Edits to a minibinder against Arabidopsis thaliana germin-like protein subfamily 1 member 7

Target sequence: YDPSPLQDFCVAVDDASGVFVNGKFCKDPKYVKAEDFFTSGLNIAGNTINRVGSNVTNVNVDKIPGLNTLGVSLVRIDFAPGGQNPPHTHPRATEILVVVEGTLLVGFVTSNQDNNRLFSKVLYPGDVFVFPIGMIHFQVNVGRTNAVAFAGLGSQNPGTITIADAVFGSKPSIMPEILAKAFQLDVNVVKYLEARFSSNYDRHY

Starting binder sequence: SSFEEEFEEFAREAIRMIESGDPDAEKGRELFIRLIDIVDPGDEERLLRAASIYIAFSMIASAQ

Predicted starting complex, target first:
Amino acid sequence: YDPSPLQDFCVAVDDASGVFVNGKFCKDPKYVKAEDFFTSGLNIAGNTINRVGSNVTNVNVDKIPGLNTLGVSLVRIDFAPGGQNPPHTHPRATEILVVVEGTLLVGFVTSNQDNNRLFSKVLYPGDVFVFPIGMIHFQVNVGRTNAVAFAGLGSQNPGTITIADAVFGSKPSIMPEILAKAFQLDVNVVKYLEARFSSNYDRHY
Amino acid sequence: SSFEEEFEEFAREAIRMIESGDPDAEKGRELFIRLIDIVDPGDEERLLRAASIYIAFSMIASAQ
Repeated sequence: YDPSPLQDFCVAVDDASGVFVNGKFCKDPKYVKAEDFFTSGLNIAGNTINRVGSNVTNVNVDKIPGLNTLGVSLVRIDFAPGGQNPPHTHPRATEILVVVEGTLLVGFVTSNQDNNRLFSKVLYPGDVFVFPIGMIHFQVNVGRTNAVAFAGLGSQNPGTITIADAVFGSKPSIMPEILAKAFQLDVNVVKYLEARFSSNYDRHY
Repeated sequence: SSFEEEFEEFAREAIRMIESGDPDAEKGRELFIRLIDIVDPGDEERLLRAASIYIAFSMIASAQ
């Protein structure tokens, strides 16, 4: 089962007119078939022609209805040479990743309570790495050929927060003076970053 | 060239693009690939240094 939240929030209502959010109704067990636990196509590479040079293909409860309540999902990640999955977090899941092709530099950063330690490693095909729930992490293709990884995540809906998009691209924007103080940056640099990220509607994952 | 020379060249070019107001994500990736081309695949320390500056640049450049 998935004990984690299935979405960022679910505000309580006392009224039966509420909505289900990412919690799904169950099919009558008498009519469940093998097809309810199946999807295909994860052998097909994602398109890495984009600004980060990587692509995430999700297999979650939206693709496999039988995953409902089971607390896992799967992703394929494709990286062109120099492609990256930029610093991000999965707020609701731990991730375990295996490289099947190419060479990935990966890492995560611990909490303030553990002094923001960076754990990093270069992974070759067959190597496995774990990104603990909520930790900021990244992957970069440091090889000269395409890289491919698969990852399991401990939620049917893990969520993704790309740090740069959240900090500089929120709607509405965080006041530039707050970010300037927090990052020890010139306020005009912050205004520049917020202007650039506010126009970016592309999905990175 | 040595790694330190290529690293400094990447840093200079990245700063130049930012100061010009038009950082180019594709150019940044080309420079990163050039930099890691001279690093032994097992030299994780140098790969991490190269990736760190590249990730920082890319966050600025990928906005446009």

All structures and binding changes described here are computed predictions, not laboratory measurements.

1. Q: Does P23E raise, lower or preserve predicted binding? A: It roughly preserves it, and the starting design stays. A rigid loop proline becomes an acidic glutamate, but neither version is placed reliably on the target, so there are no contacts to compare.

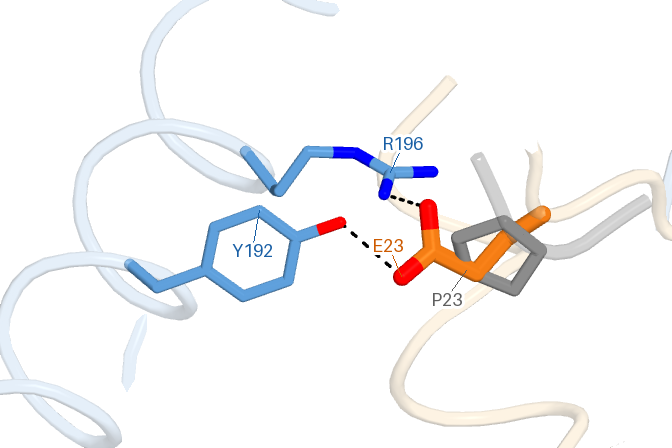
P23E near target Tyr192 and Arg196, with the old side chain gray, the new one orange and target residues blue. Each close-up shows one of several predicted models, with close polar atoms joined by dashes; the text goes by what most predictions agree on, which may be fewer bonds.

2. Q: Is there any predicted benefit from L48W? A: None; it is a liability and is dropped. Tryptophan adds considerable bulk to helix 3, but the binding mode remains uncertain, leaving the cause open.

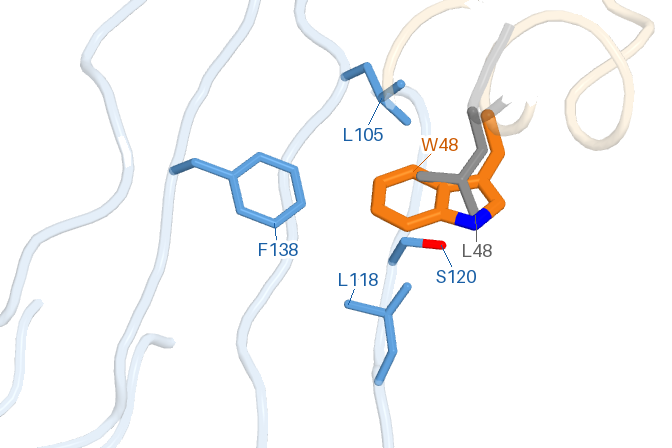
L48W with target Leu105, Leu118, Ser120 and Phe138.

3. Q: Would I55M help or hurt the modelled interaction? A: It helps slightly and is kept. The binder now takes a defined position, with Met55 of helix 3 against target Pro87, Phe138 and Val140. Flexible methionine may fit this hydrophobic patch better than branched isoleucine.

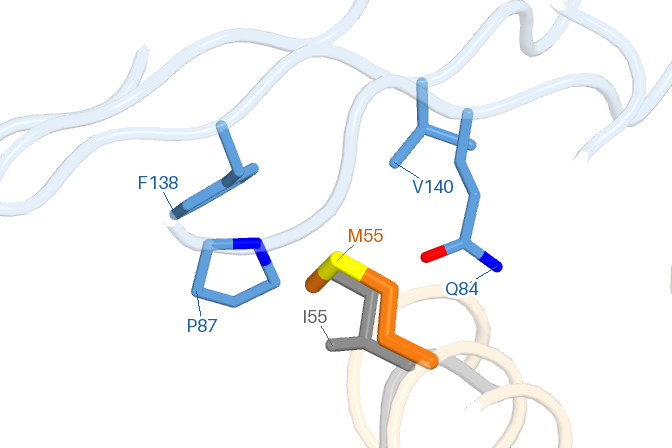
I55M with target Gln84, Pro87, Phe138 and Val140.

4. Q: Is the S62L mutant predicted to improve on the best design so far? A: No, it is roughly equal and is not kept. In helix 3, Ser62 hydrogen-bonds to target Arg51 and Asn200; leucine rests on Arg51 and Val52, with a backbone hydrogen bond to Arg51. Binder Tyr54 gains target Val140, while binder Glu44 and Met59 lose contacts, so the changes may cancel.

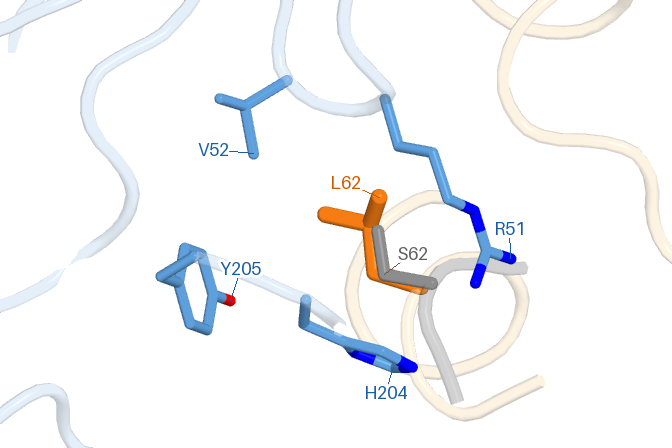
S62L with target Arg51 and Val52.

5. Q: Which way does predicted affinity move with P23D, R29S and Y54R? A: Downward, so all are dropped. Binder Arg29 in helix 2 and Tyr54 in helix 3 both lie against target Gly82, the tyrosine also bonding to its backbone, while binder Pro23 only grazes target Arg196. The mutant has no dependable placement. Disturbing the Gly82 contacts is a plausible cause, but no edit is isolated.

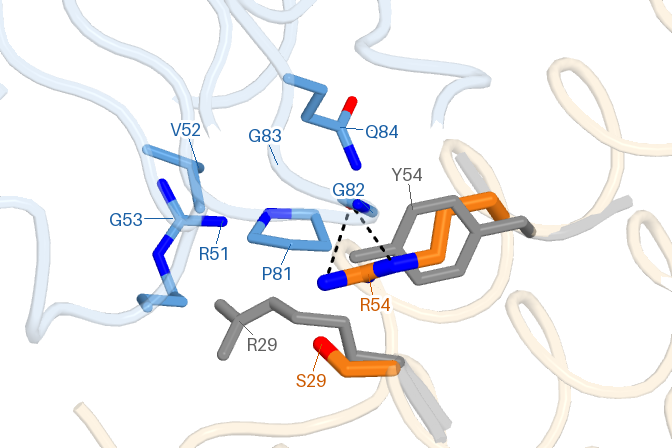
Y54R and R29S with target Arg51, Gly82 and Gln84.

6. Q: Should I expect D37S to boost binding? A: No, expect little change, and Asp37 stays. Serine removes a salt bridge from helix 2 to target Arg144, and the binder's position becomes uncertain. The contacts do not explain why this costs so little.

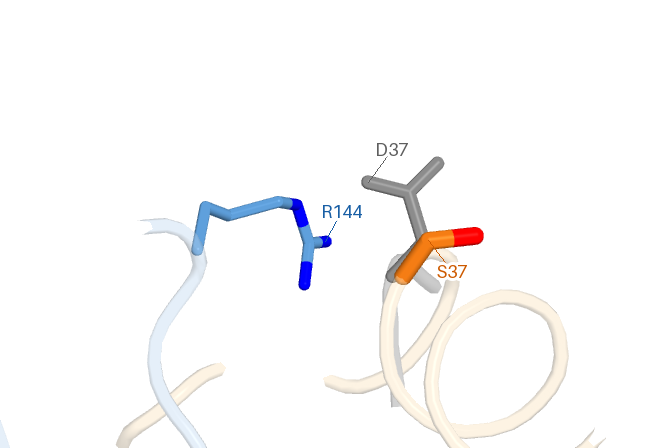
D37S with target Arg144.

7. Q: Do E26F, I33V and S62L raise, lower or preserve predicted binding? A: They lower it and are discarded. Beforehand, Glu26 in helix 2 has no steady partner, binder Ile33 touches target Pro81, and binder Ser62 bonds to target Arg51. The mutant cannot be placed reliably, so the loss cannot be traced to one edit.

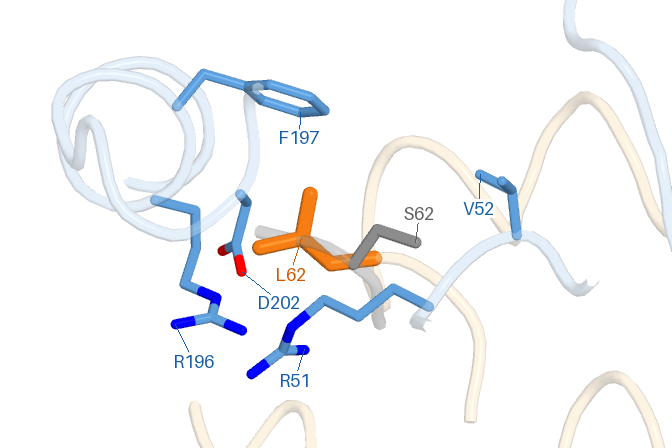
S62L with target Arg51, Val52 and Arg196.

8. Q: Is there any binding benefit from I33V, P41L and S62L? A: Yes, a predicted benefit, and all three are carried forward. Val33 keeps the contact with target Pro81. Loop residue 41 trades a backbone hydrogen bond to target Tyr124 for packing against Thr103 and Val142, and binder Leu62 covers target Arg51 and Val52. Binder Tyr54 and Ala61 also gain target Gln84 and Arg51, respectively. Added nonpolar contact may explain the group's gain.

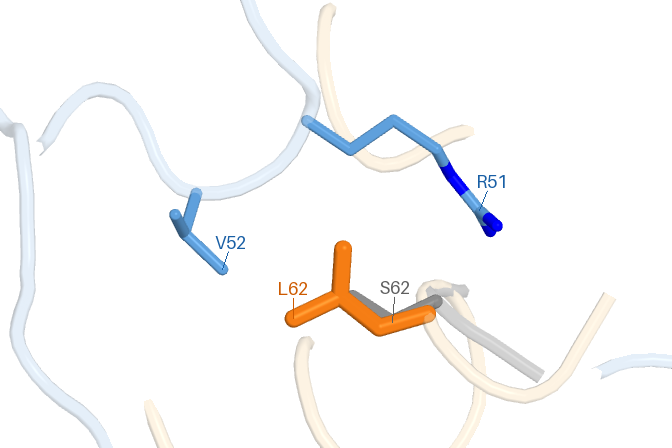
S62L beside target Arg51 and Val52.

9. Q: Would V33W help or hurt the modelled interaction? A: It hurts badly, so Val33 stays. Valine sits against target Pro81, whereas tryptophan leaves no clear binding mode. Since isoleucine also fits here, the large ring probably lacks room.

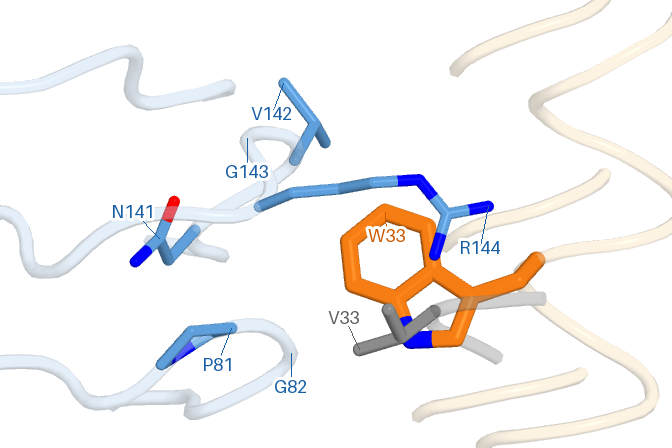
V33W with target Pro81, Gly82 and Val142.

10. Q: Is R29L predicted to be an improvement? A: No, it is a large step backward and is rejected. Binder Arg29 hydrogen-bonds to the backbone of target Asn50 and Arg51 and leans on Gly82. Leucine's side chain cannot donate those bonds, which may be why the binder loses its defined position.

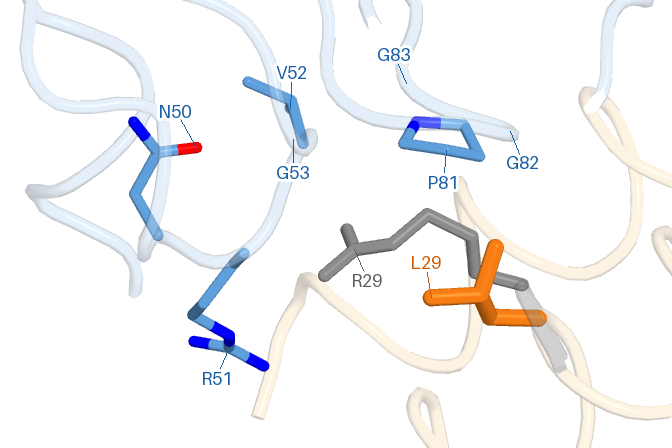
R29L with target Asn50, Arg51 and Gly82.

11. Q: Which way does predicted affinity move with I60E and A63F? A: Downward, and neither is kept. In helix 3, Ile60 contacts target Arg196, and Ala63 nestles against target Arg196 and Phe197. The mutant's placement is unclear; either the new charge or the added bulk could upset the fit against this target helix.

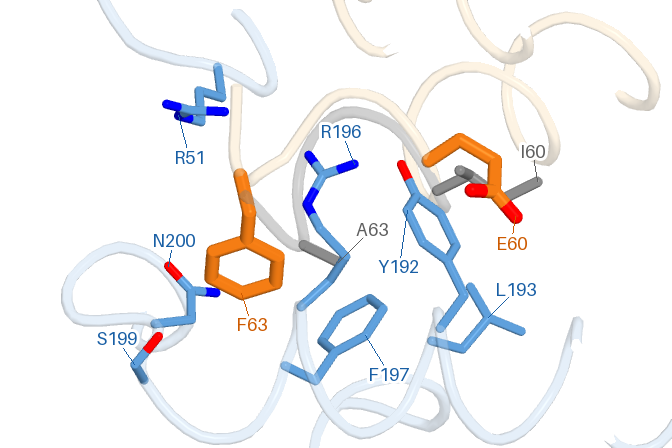
A63F and I60E with target Leu193, Arg196 and Phe197.

12. Q: Should I expect A25E to boost binding? A: No, expect a steep decline, so Ala25 stays. This helix 2 alanine just brushes target Arg51. Glutamate could in principle pair with that arginine, yet no reliable complex emerges. The light original contact does not explain so large a loss.

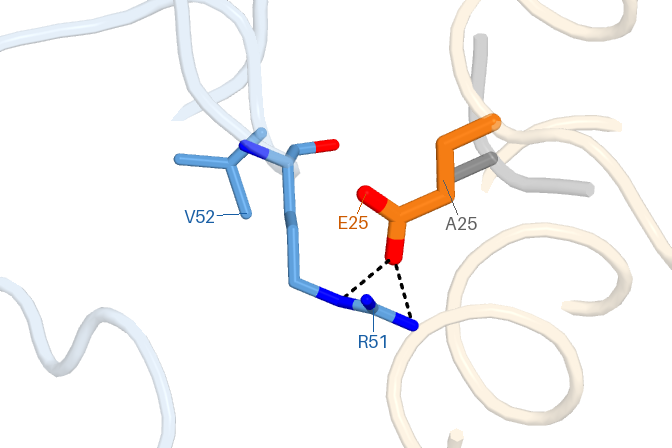
A25E with target Arg51 and Val52.

13. Q: Do E26F and Q64N raise, lower or preserve predicted binding? A: They raise it, and both are kept. Binder Glu26 only skims target Asn50 and Arg51, whereas phenylalanine settles against both. At the binder's tail, Asn64 gives up glutamine's backbone hydrogen bond to target Arg51 and its packing on Arg196, leaving glancing contacts. The ring's broad surface is the likelier contributor, though neither edit is tried alone.

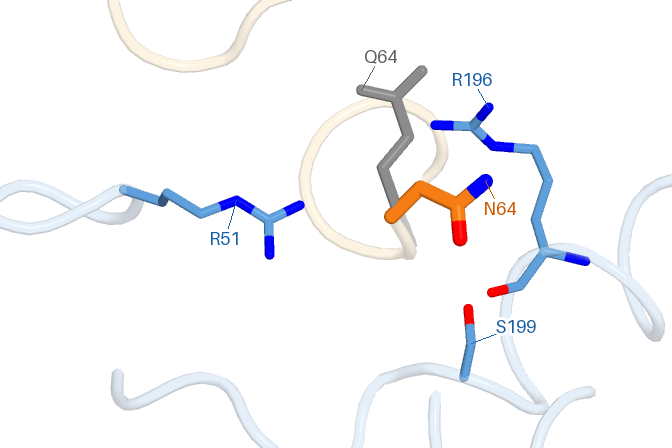
Q64N with target Arg51, Arg196 and Ser199.

14. Q: Is there any binding benefit from D37S on the best design so far? A: Yes, a slight predicted benefit, and it is kept. Aspartate's salt bridge and backbone hydrogen bond to target Arg144 give way to a faint touch. That does not explain the gain, but together with mutant 6 it suggests the bridge is dispensable.

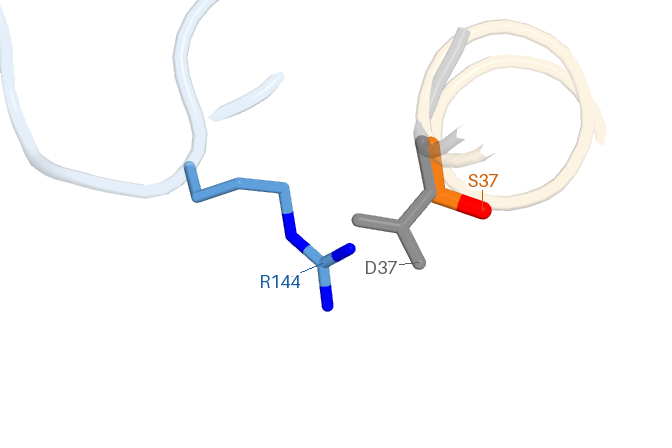
D37S beside target Arg144.

15. Q: Would F32Q, A61D and A63E help or hurt the modelled interaction? A: They hurt greatly and are dropped. Phe32 in helix 2 lies on target Gly82 and Val140, binder Ala61 makes a backbone hydrogen bond to target Arg51, and binder Ala63 meets target Arg196 and Phe197. The mutant has no settled position, perhaps because burying polar and charged groups is costly, even near arginines.

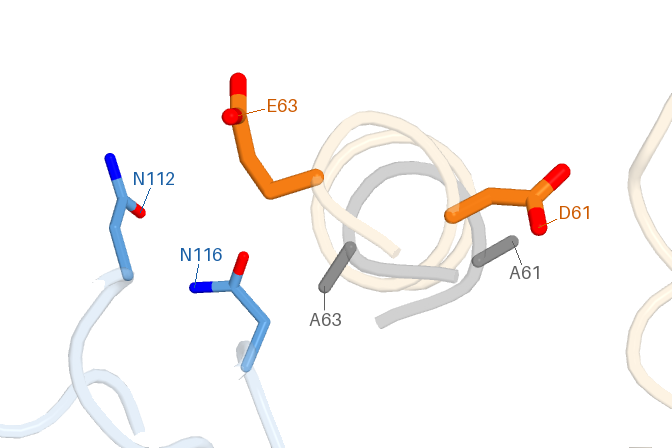
A63E and A61D with target Asn112 and Asn116, the old binder laid onto the new pose.

16. Q: Is the mutant with V33I, L41P and N64Q predicted to be an improvement? A: No, it is roughly equal and is not adopted. Ile33 touches target Pro81 and Gly82, Pro41 swaps leucine's packing for the backbone bond to target Tyr124, and Gln64 regains target Arg196. Binder Glu44 gains a salt bridge to target Lys121, while binder Arg29 loses some contacts. These three positions seem tolerant of either set of residues.

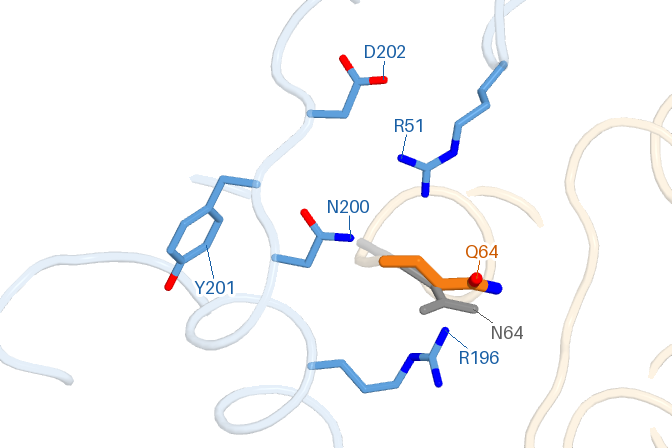
N64Q with target Arg51, Arg196 and Asn200.

17. Q: Which way does predicted affinity move with L41P and L48Q? A: Sharply downward, so both are rejected. Pro41 again bonds to target Tyr124. Residue 48 leaves target Leu118 for Leu105 and a hydrogen bond to Ser120, and binder Tyr54 loses its packing on target Gly82 and Gln84. Because mutant 16 tolerates Pro41, polar Gln48 is the likelier cause. With L48W also unfavorable, this site appears to prefer a medium-sized hydrophobic residue.

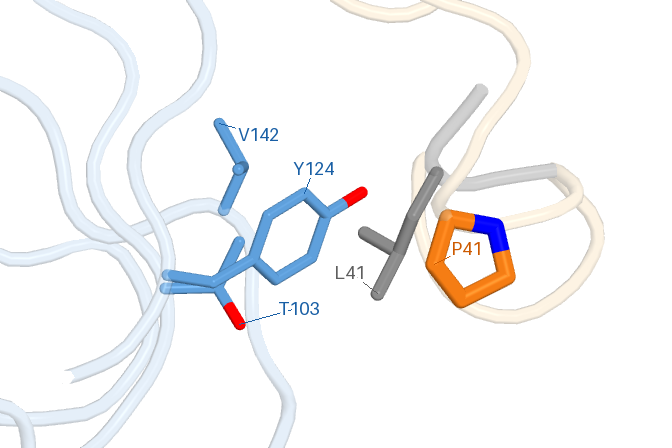
L41P with target Thr103, Tyr124 and Val142.

18. Q: Should I expect L62S to boost binding? A: No, expect a large decline, so Leu62 stays. Without leucine against target Arg51 and Val52, the binder is no longer placed reliably. The opposite swap is neutral in mutant 4, so the value of this packing apparently depends on the edits acquired since.

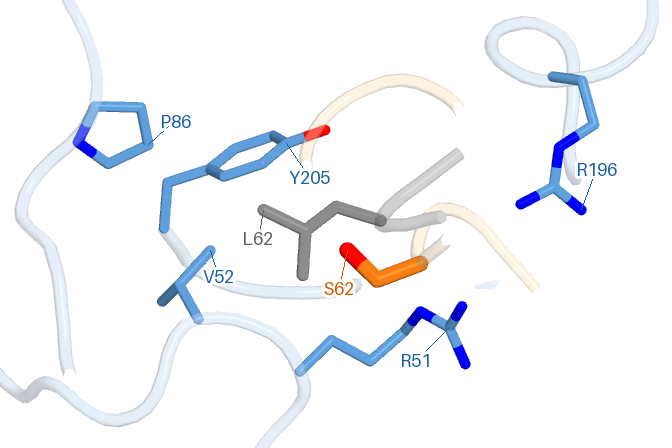
L62S with target Arg51, Val52 and Pro86.

19. Q: Do E13Q, A25P and M59A raise, lower or preserve predicted binding? A: They roughly preserve it and are not kept. Residue 13 in helix 1 has no steady partner either way, and Pro25 rests on target Arg51 as alanine does. In helix 3, Ala59 loses most of methionine's contact with target Ala164 and Phe197. New contacts from binder Leu41, Glu44 and Leu48 may offset this and losses at binder Arg29, Tyr54 and Leu62.

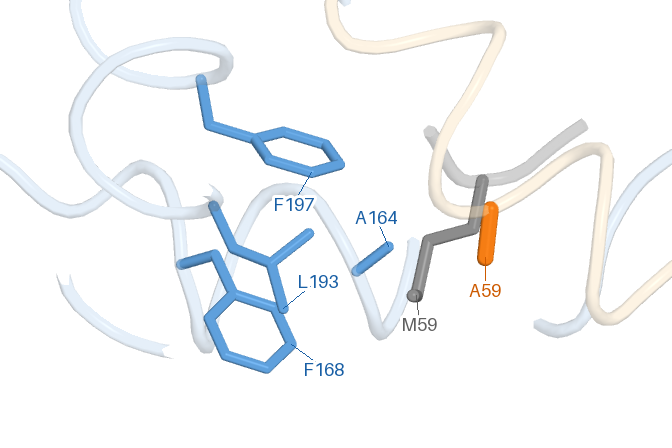
M59A with target Ala164, Phe168, Leu193 and Phe197.

The best design overall is mutant 14, carrying E26F, I33V, D37S, P41L, I55M, S62L and Q64N. It is predicted to bind far better than the start, with moderate confidence in the modelled interface.

Final sequence: SSFEEEFEEFAREAIRMIESGDPDAFKGRELFVRLISIVDLGDEERLLRAASIYMAFSMIALAN

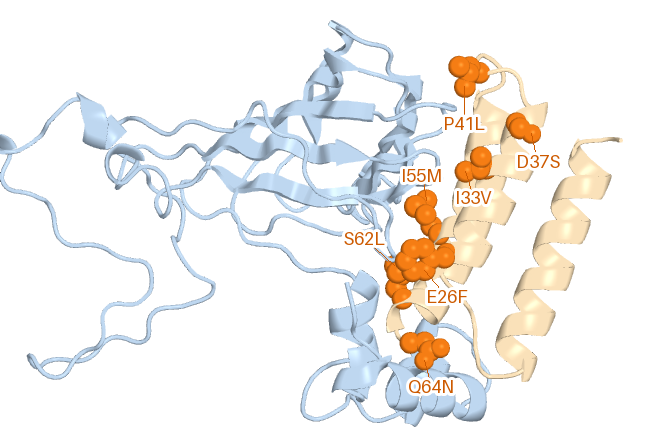
The final complex, with the target pale blue, the binder pale orange and side chains that differ from the start as orange spheres.

The predictions favor a binder that meets this target with a largely hydrophobic face on helices 2 and 3. They favor methionine at 55 against target Pro87, Phe138 and Val140, leucine at 48 against target Leu118, and, alongside the other retained edits, leucine at 62 against target Arg51 and Val52. Aromatic residues at 26, 32 and 54 also appear suitable, though none is tested alone. The clearest polar preference is arginine at 29, bonding to the backbone of target Asn50 and Arg51.

Binder position 33 accepts valine or isoleucine, 25 suits a compact residue, and 37 needs no salt bridge. The predictions disfavor tryptophan at 33 or 48, leucine at 29 and glutamate at 25. Less certainly, since the evidence comes from combined edits, they also disfavor glutamine at 32 or 48, bulk at 63, and acidic residues at 60, 61 or 63, despite the target arginines nearby.